The target was a DNA-binding helix-turn-helix protein from Leptospira.

Target sequence: MATENSVKLIGEKIKAVFEAAGISQRPVAQKLNLTPGGLNSKLTGRIESFAPSFLYFINSEFGADLNWLIDDAQPVTPVIYMEGVTRKVKDDDQLFNQMKNTEGIKDIIKNLLDLSPQERNTFKDLITQYSTLRKNLKKN

Starting binder: SSERIEDTIREVRDRDGERIEGQAVIIRRRDDDGRTYFTIEITIRFRDDDGDPMIRDVRLRVFAKNLREAREIAERLLRREIDAV

The two are predicted to dock like this:
């Protein structure tokens, strides 16, 4: 059973969302097939709990962040979820960021770019051999 | 119409030997009615179950009264997003 304070807090958050959107309760009630009194009862905490479908409506219609909405630790200040994207970091992007943030790498790259392809290939082989040697020494 | 970065919050978490790096950028904005609000741009750098490097970008709008309130909310949102990855 949700606490009386939890239900009242959610109602206050939803009212704050409507205020931020500049919309009154009546058109919202019409979209939900509720009487204005029915919607007001939900928003003033005169109910035992909110149906998940109602909370999803507030999220889908107004962008209200659901985790903010239901979290009693979050204040009434409206939080609108605009977008969230999770992506893999491409190997080239990760390498490029490392190069930018590593002291001396920019100068090394500039010098390598002045070399012939054959000369770069030789240094590539030398760097690989040294890296392998370093790893073997650390095992001991 | 003017947009400026007001603050940047960083948090680093170690979870079972894996580093999770979070950042929240707080940007003051003004709507068409002249009301101030804040955009919170969160970036989380982490590794998935296969060990591949990942980035999660989240953008939220917060109707805080002032920067202090926006910062407090942004800190909670950043922690929440770090916990969720």

All structures and binding outcomes described here were predicted by computation, not measured.

The first trial was D52→L + R56→I, both in the binder's fourth strand. D52 had formed a salt bridge with target K88, while R56 had hydrogen-bonded to target Y81 and T86. Computed binding went down sharply. The binder shifted, leaving L52 grazing target K90 and L95 and I56 against K88, and binder P53 lost its backbone bond to target V89. Neither hydrophobic replacement could supply the old polar contacts, though their separate costs were unclear.

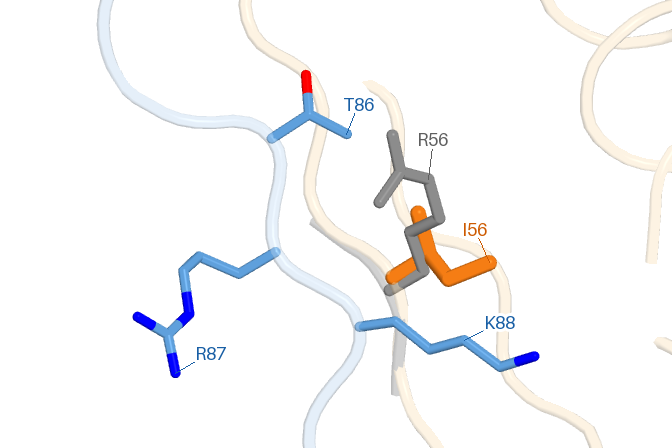
R56→I near target T86, R87 and K88, with the old binder overlaid on the new pose, the old side chain gray, the new one orange and the target blue. The close-ups each come from a single predicted structure, whose polar contacts are dashed; the text follows the consensus of the predictions, so the two can differ.

Trial 2, D57→E, lengthened a residue on the same strand that paired through its backbone with target V85. Computed binding was essentially unchanged, and the starting binder remained the best design so far. E57 kept the pairing and reached target R87, but this salt bridge brought no evident gain, perhaps because water competed for the charges.

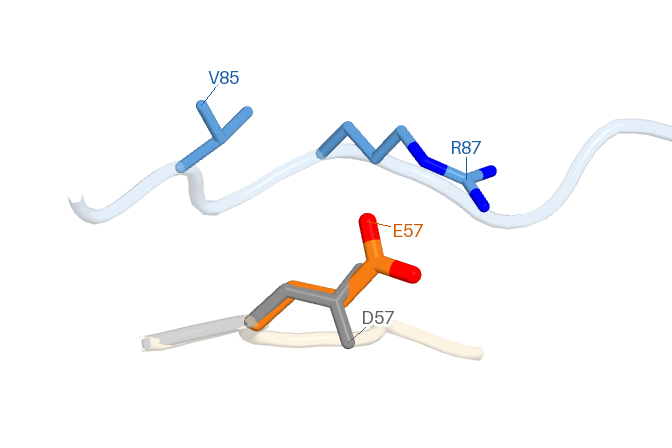
D57→E with target V85 and R87.

Further along, R59→K changed an arginine that made backbone hydrogen bonds with target M82 and E83, lay against both and formed a salt bridge with E83. The calculation showed no real preference, so the mutation was left behind. Lysine kept the backbone bonds and the M82 contact without the salt bridge, suggesting that the latter was dispensable.

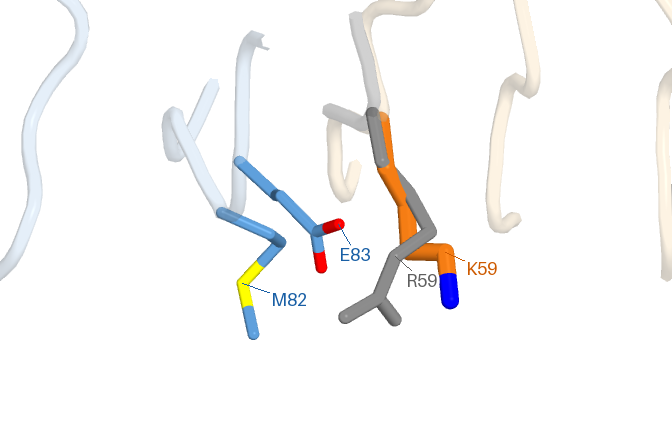
R59→K with target M82 and E83.

Trial 4 combined L60→A + A64→Y. L60, on the fourth strand, had rested against target V79 and Y81, whereas A64, in the following loop, had only brushed target T77. The pair was strongly disfavored by the calculation, and no reliable complex emerged. Lost hydrophobic contact, crowding by the tyrosine, or both could have been responsible.

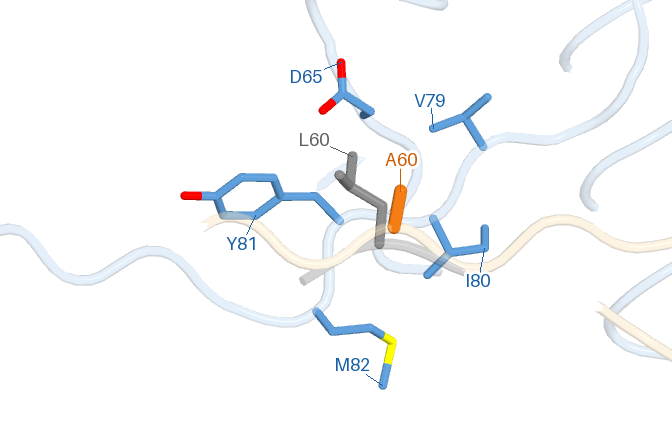
L60→A overlaid on the earlier pose, with target D65, V79, I80, Y81 and M82.

In the binder's helix, E69→Y replaced a glutamate that touched and hydrogen-bonded to target T77. Computed binding went down. The binder settled differently, with Y69 against target V17, F62, G63 and A64, while binder I73 left target P75 and T77 for V79. The ring's new contacts apparently did not make up for the original seating of the helix.

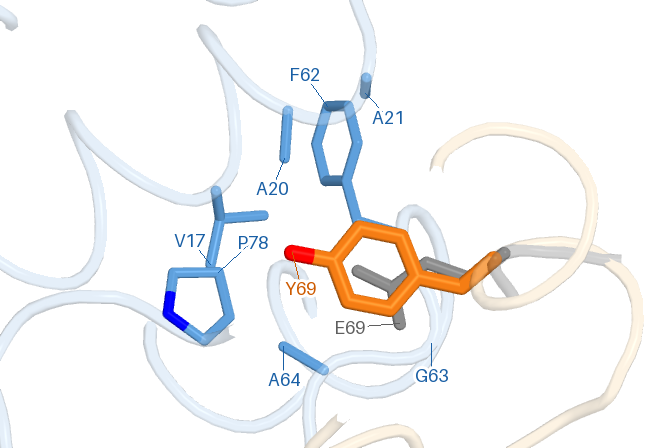
E69→Y, with the old binder overlaid on the new pose, near target V17, A20, A21, F62, G63, A64 and P78.

Next came V62→M + F63→V, where the fourth strand ran into the loop. V62 had contacted target V79, and F63 had lain against target A20, P78 and I80, with a backbone bond to P78. Computed binding fell steeply, and the binder could not be placed with confidence. Valine may have been too small to replace the ring, but the longer methionine could also have interfered.

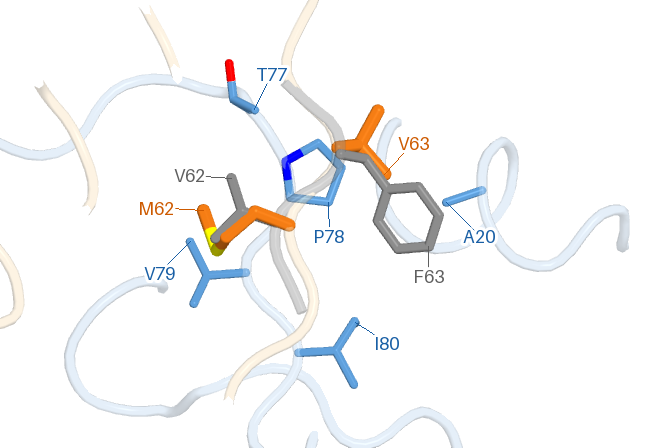
V62→M + F63→V overlaid on the earlier pose, with target A20, T77, P78, V79 and I80.

Trial 7 changed that phenylalanine alone, with F63→D. The calculation disfavored it. Aspartate still touched target P78 and kept the backbone bond, but no longer reached A20 or I80. A short, charged side chain was probably a poor match for this nonpolar patch.

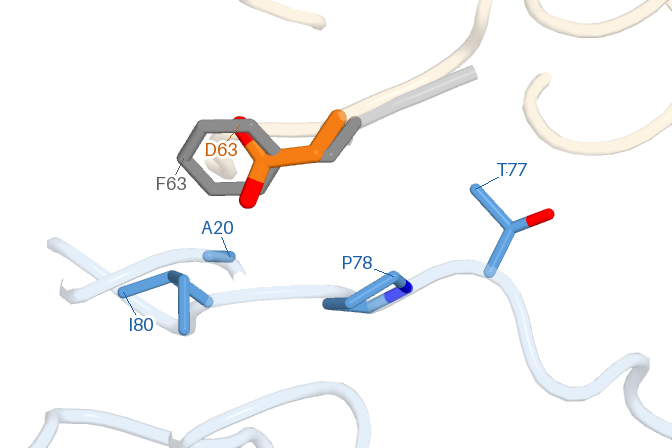
F63→D with target A20, T77, P78 and I80.

R61→D + R80→E reversed two charges. On the strand, R61 had paired with the backbone of target I80 and leaned on M82; on the helix, R80 had formed a salt bridge with target D65 and touched N67. Computed binding dropped a long way, with no dependable pose. Repulsion between binder E80 and target D65 was a plausible cause, although the pair could not be disentangled.

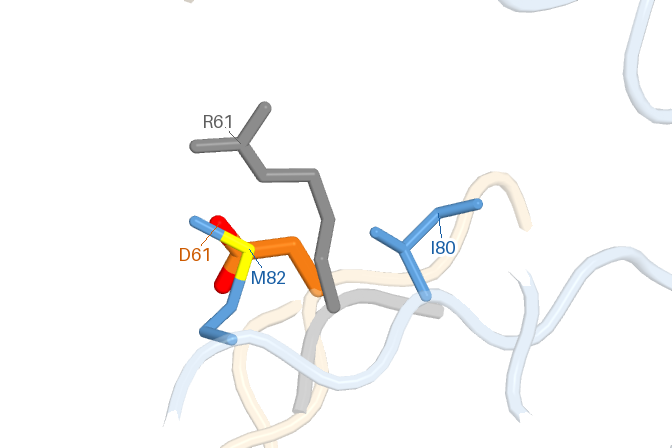
R61→D overlaid on the earlier pose, with target I80 and M82.

Trial 9 was R59→T + R76→W, replacing the strand arginine beside target M82 and E83 and a helix arginine that touched target Q74. Computed binding went up, and this became the best design so far. T59 kept the backbone bonds and the M82 contact but gave up the salt bridge, and binder L60 lost touch with target V79. W76 lay against target W68 as well as Q74. That added aromatic contact was an attractive explanation, though threonine also suits a strand, and neither mutation was made alone.

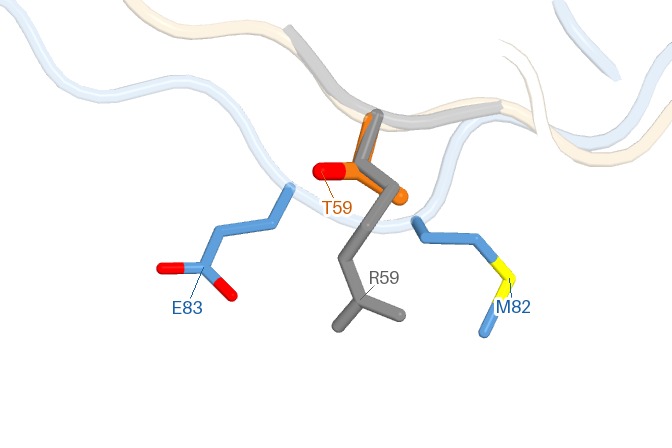
R59→T with target M82 and E83.

On this new background, trial 10 made A64→G + I73→F. The loop alanine had scarcely met target T77, while I73, in the helix, had sat against target P75 and T77. The result was heavily disfavored by the calculation and gave no trustworthy complex. Glycine may have loosened the loop, or phenylalanine may have been too bulky.

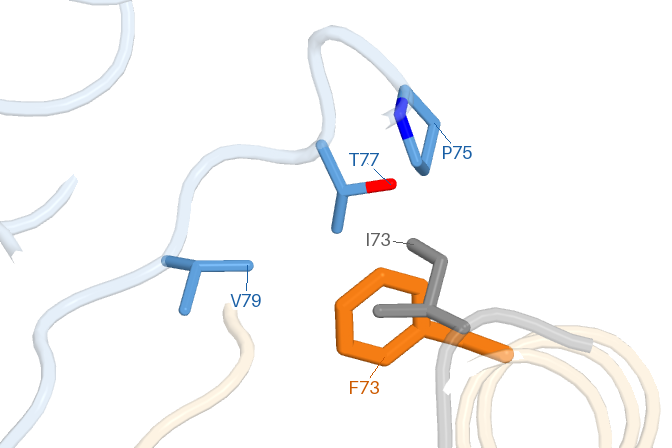
I73→F with target P75, T77 and V79.

R61→D + W76→A then altered the strand residue beside target I80 and M82 and the tryptophan against target W68 and Q74. Computed binding went down. D61 retained both its backbone bond and its M82 contact, whereas A76 lost W68 and only skimmed Q74. This fitted a useful role for the tryptophan, without excluding a cost from the charge reversal.

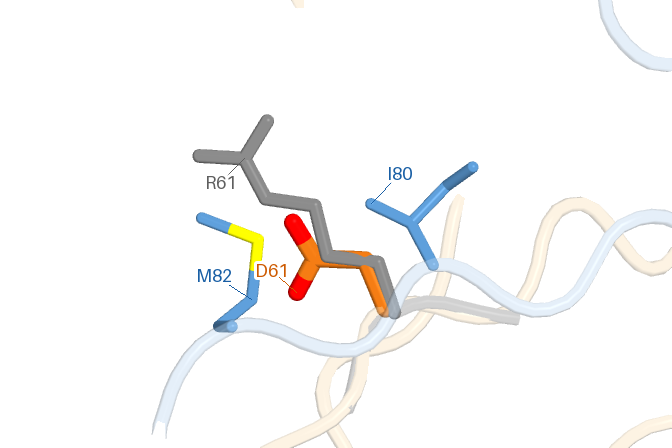
R61→D with target I80 and M82.

Trial 12, I73→K, put a charge in place of the isoleucine lying on target P75 and T77. It was disfavored by the calculation. Lysine kept those contacts, reached target V79 and hydrogen-bonded to Q74 and the backbone of T77. The contacts alone did not explain the decline, but partly burying a charge may have cost more than they returned.

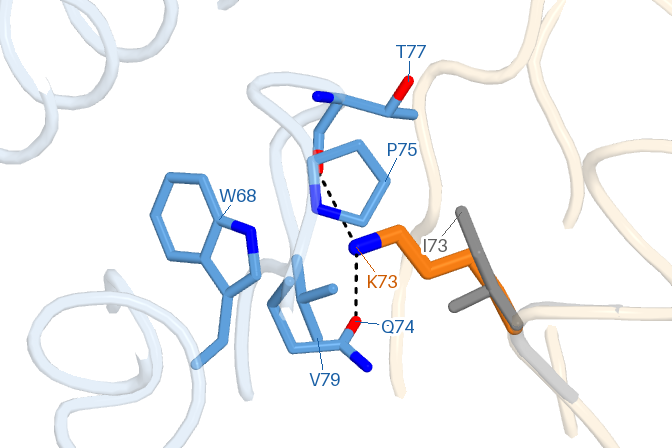
I73→K with target W68, Q74, P75, T77 and V79.

With T59→E, an acid replaced the threonine that touched target M82 and paired with the backbone of M82 and E83. Computed binding held about level, and threonine stayed. Glutamate made the same contacts, reinforcing the impression that this position worked mainly through its backbone.

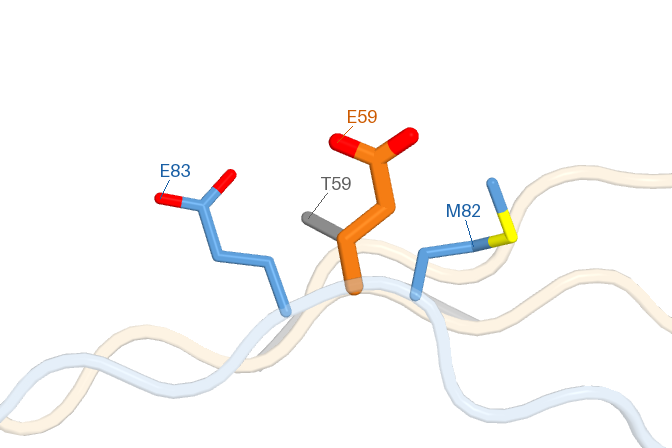
T59→E with target M82 and E83.

Trial 14 was I55→Y, at a strand position that bonded to the backbone of target R87 and rested on R87 and V89. The calculation rated the two designs about equally, so isoleucine was retained. Tyrosine preserved these contacts, while binder R56 gained a contact with target G84 and binder D57 a salt bridge with R87. There seemed to be room for a ring, but little reward.

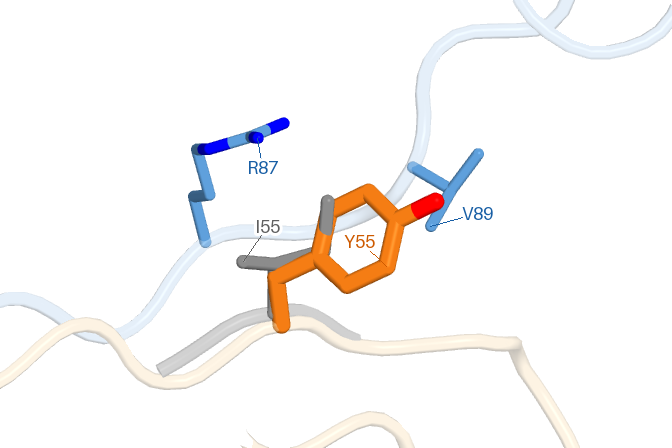
I55→Y with target R87 and V89.

R56→I then returned on its own, replacing the arginine that hydrogen-bonded to target Y81 and T86. Computed binding went down markedly. The pose moved, I56 lay against target R87, and binder I55 now paired with the backbone of K88. Binder D52 lost its salt bridge to target K88, and binder F46 left target T86. The arginine's hydrogen bonds probably helped hold the strands in register, which may also account for much of the first trial's loss.

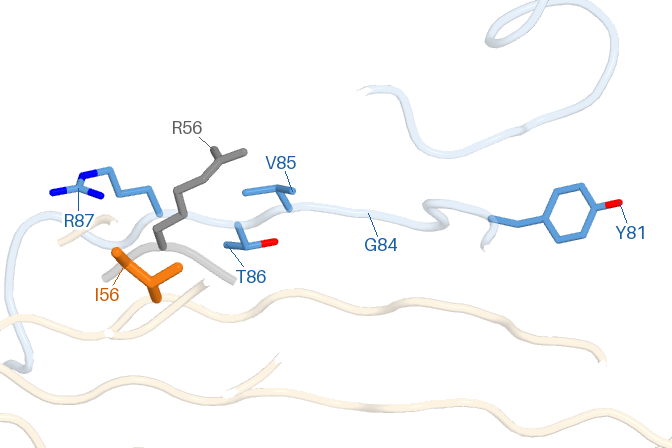
R56→I with target Y81, G84, V85, T86 and R87.

Trial 16 joined R56→Q + F63→I, changing that same arginine and the ring on target A20, P78 and I80. The calculation strongly disfavored the combination and found no convincing pose. Glutamine remained polar and isoleucine hydrophobic, but each had less reach than the residue it replaced, which may have weakened either site or both.

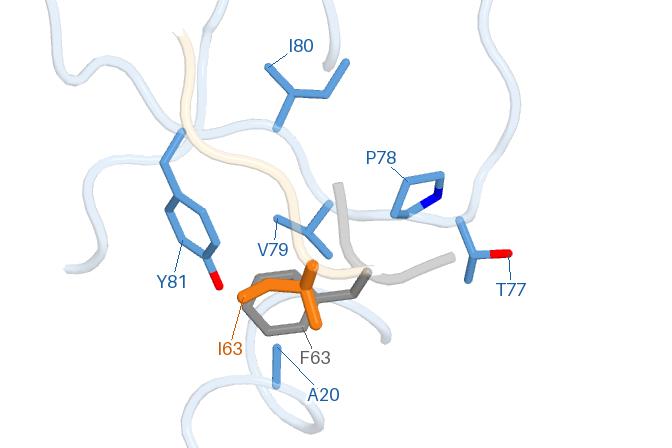
F63→I with target A20, T77, P78, V79, I80 and Y81.

In trial 17, E72→R reversed the charge of a helix residue that had no persistent contact with the target. Computed binding went up, and the mutation was kept. R72 made no lasting contact either, and binder R35 lost a hydrogen bond to the backbone of target A20, so the contacts did not explain the gain. Longer-range electrostatics or an effect on the helix itself were possibilities.

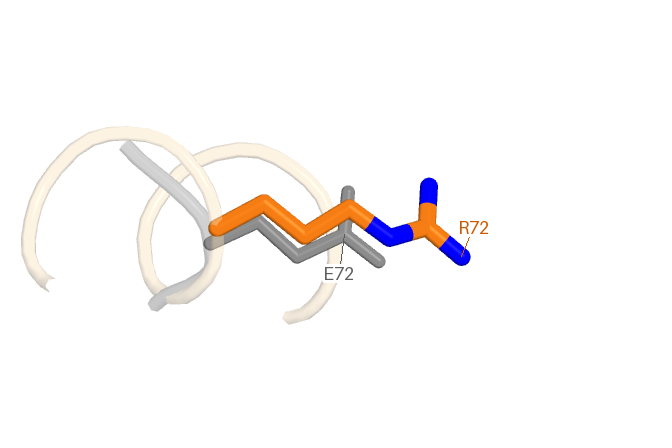
E72→R, with no target residue close enough to be drawn.

The best design overall therefore carried R59→T + E72→R + R76→W. Its computed binding was far above that of the starting binder, and its interface was predicted with confidence.

Final binder: SSERIEDTIREVRDRDGERIEGQAVIIRRRDDDGRTYFTIEITIRFRDDDGDPMIRDVTLRVFAKNLREARRIAEWLLRREIDAV

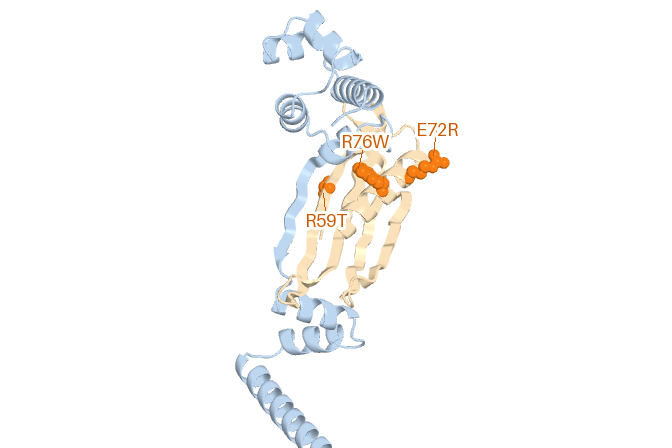
The final complex, with the target pale blue, the binder pale orange and the side chains that differ from the start as orange spheres.

For this target, the predictions favored a binder strand paired backbone to backbone along target P78 to V89, with a helix alongside. The clearest side-chain preferences on the binder were arginine at 56, hydrogen-bonding to target Y81 and T86, and phenylalanine at 63, covering target A20, P78 and I80. On the helix, they favored glutamate at 69 against target T77, hydrophobic isoleucine at 73 against P75 and T77, and arginine at 72, for unclear reasons. Tryptophan at 76 against target W68, leucine at 60 against Y81 and arginine at 80 opposite D65 also looked worth keeping, although they were only tested in combinations.

Binder positions 55, 57 and 59 tolerated the substitutions tried, and salt bridges at 57 and 59 made little difference to computed binding. The changes to avoid, by these predictions, were a shorter hydrophobic residue at 56, a small or charged one at 63, an aromatic ring at 69 and a charge at 73, even when the replacement made new contacts.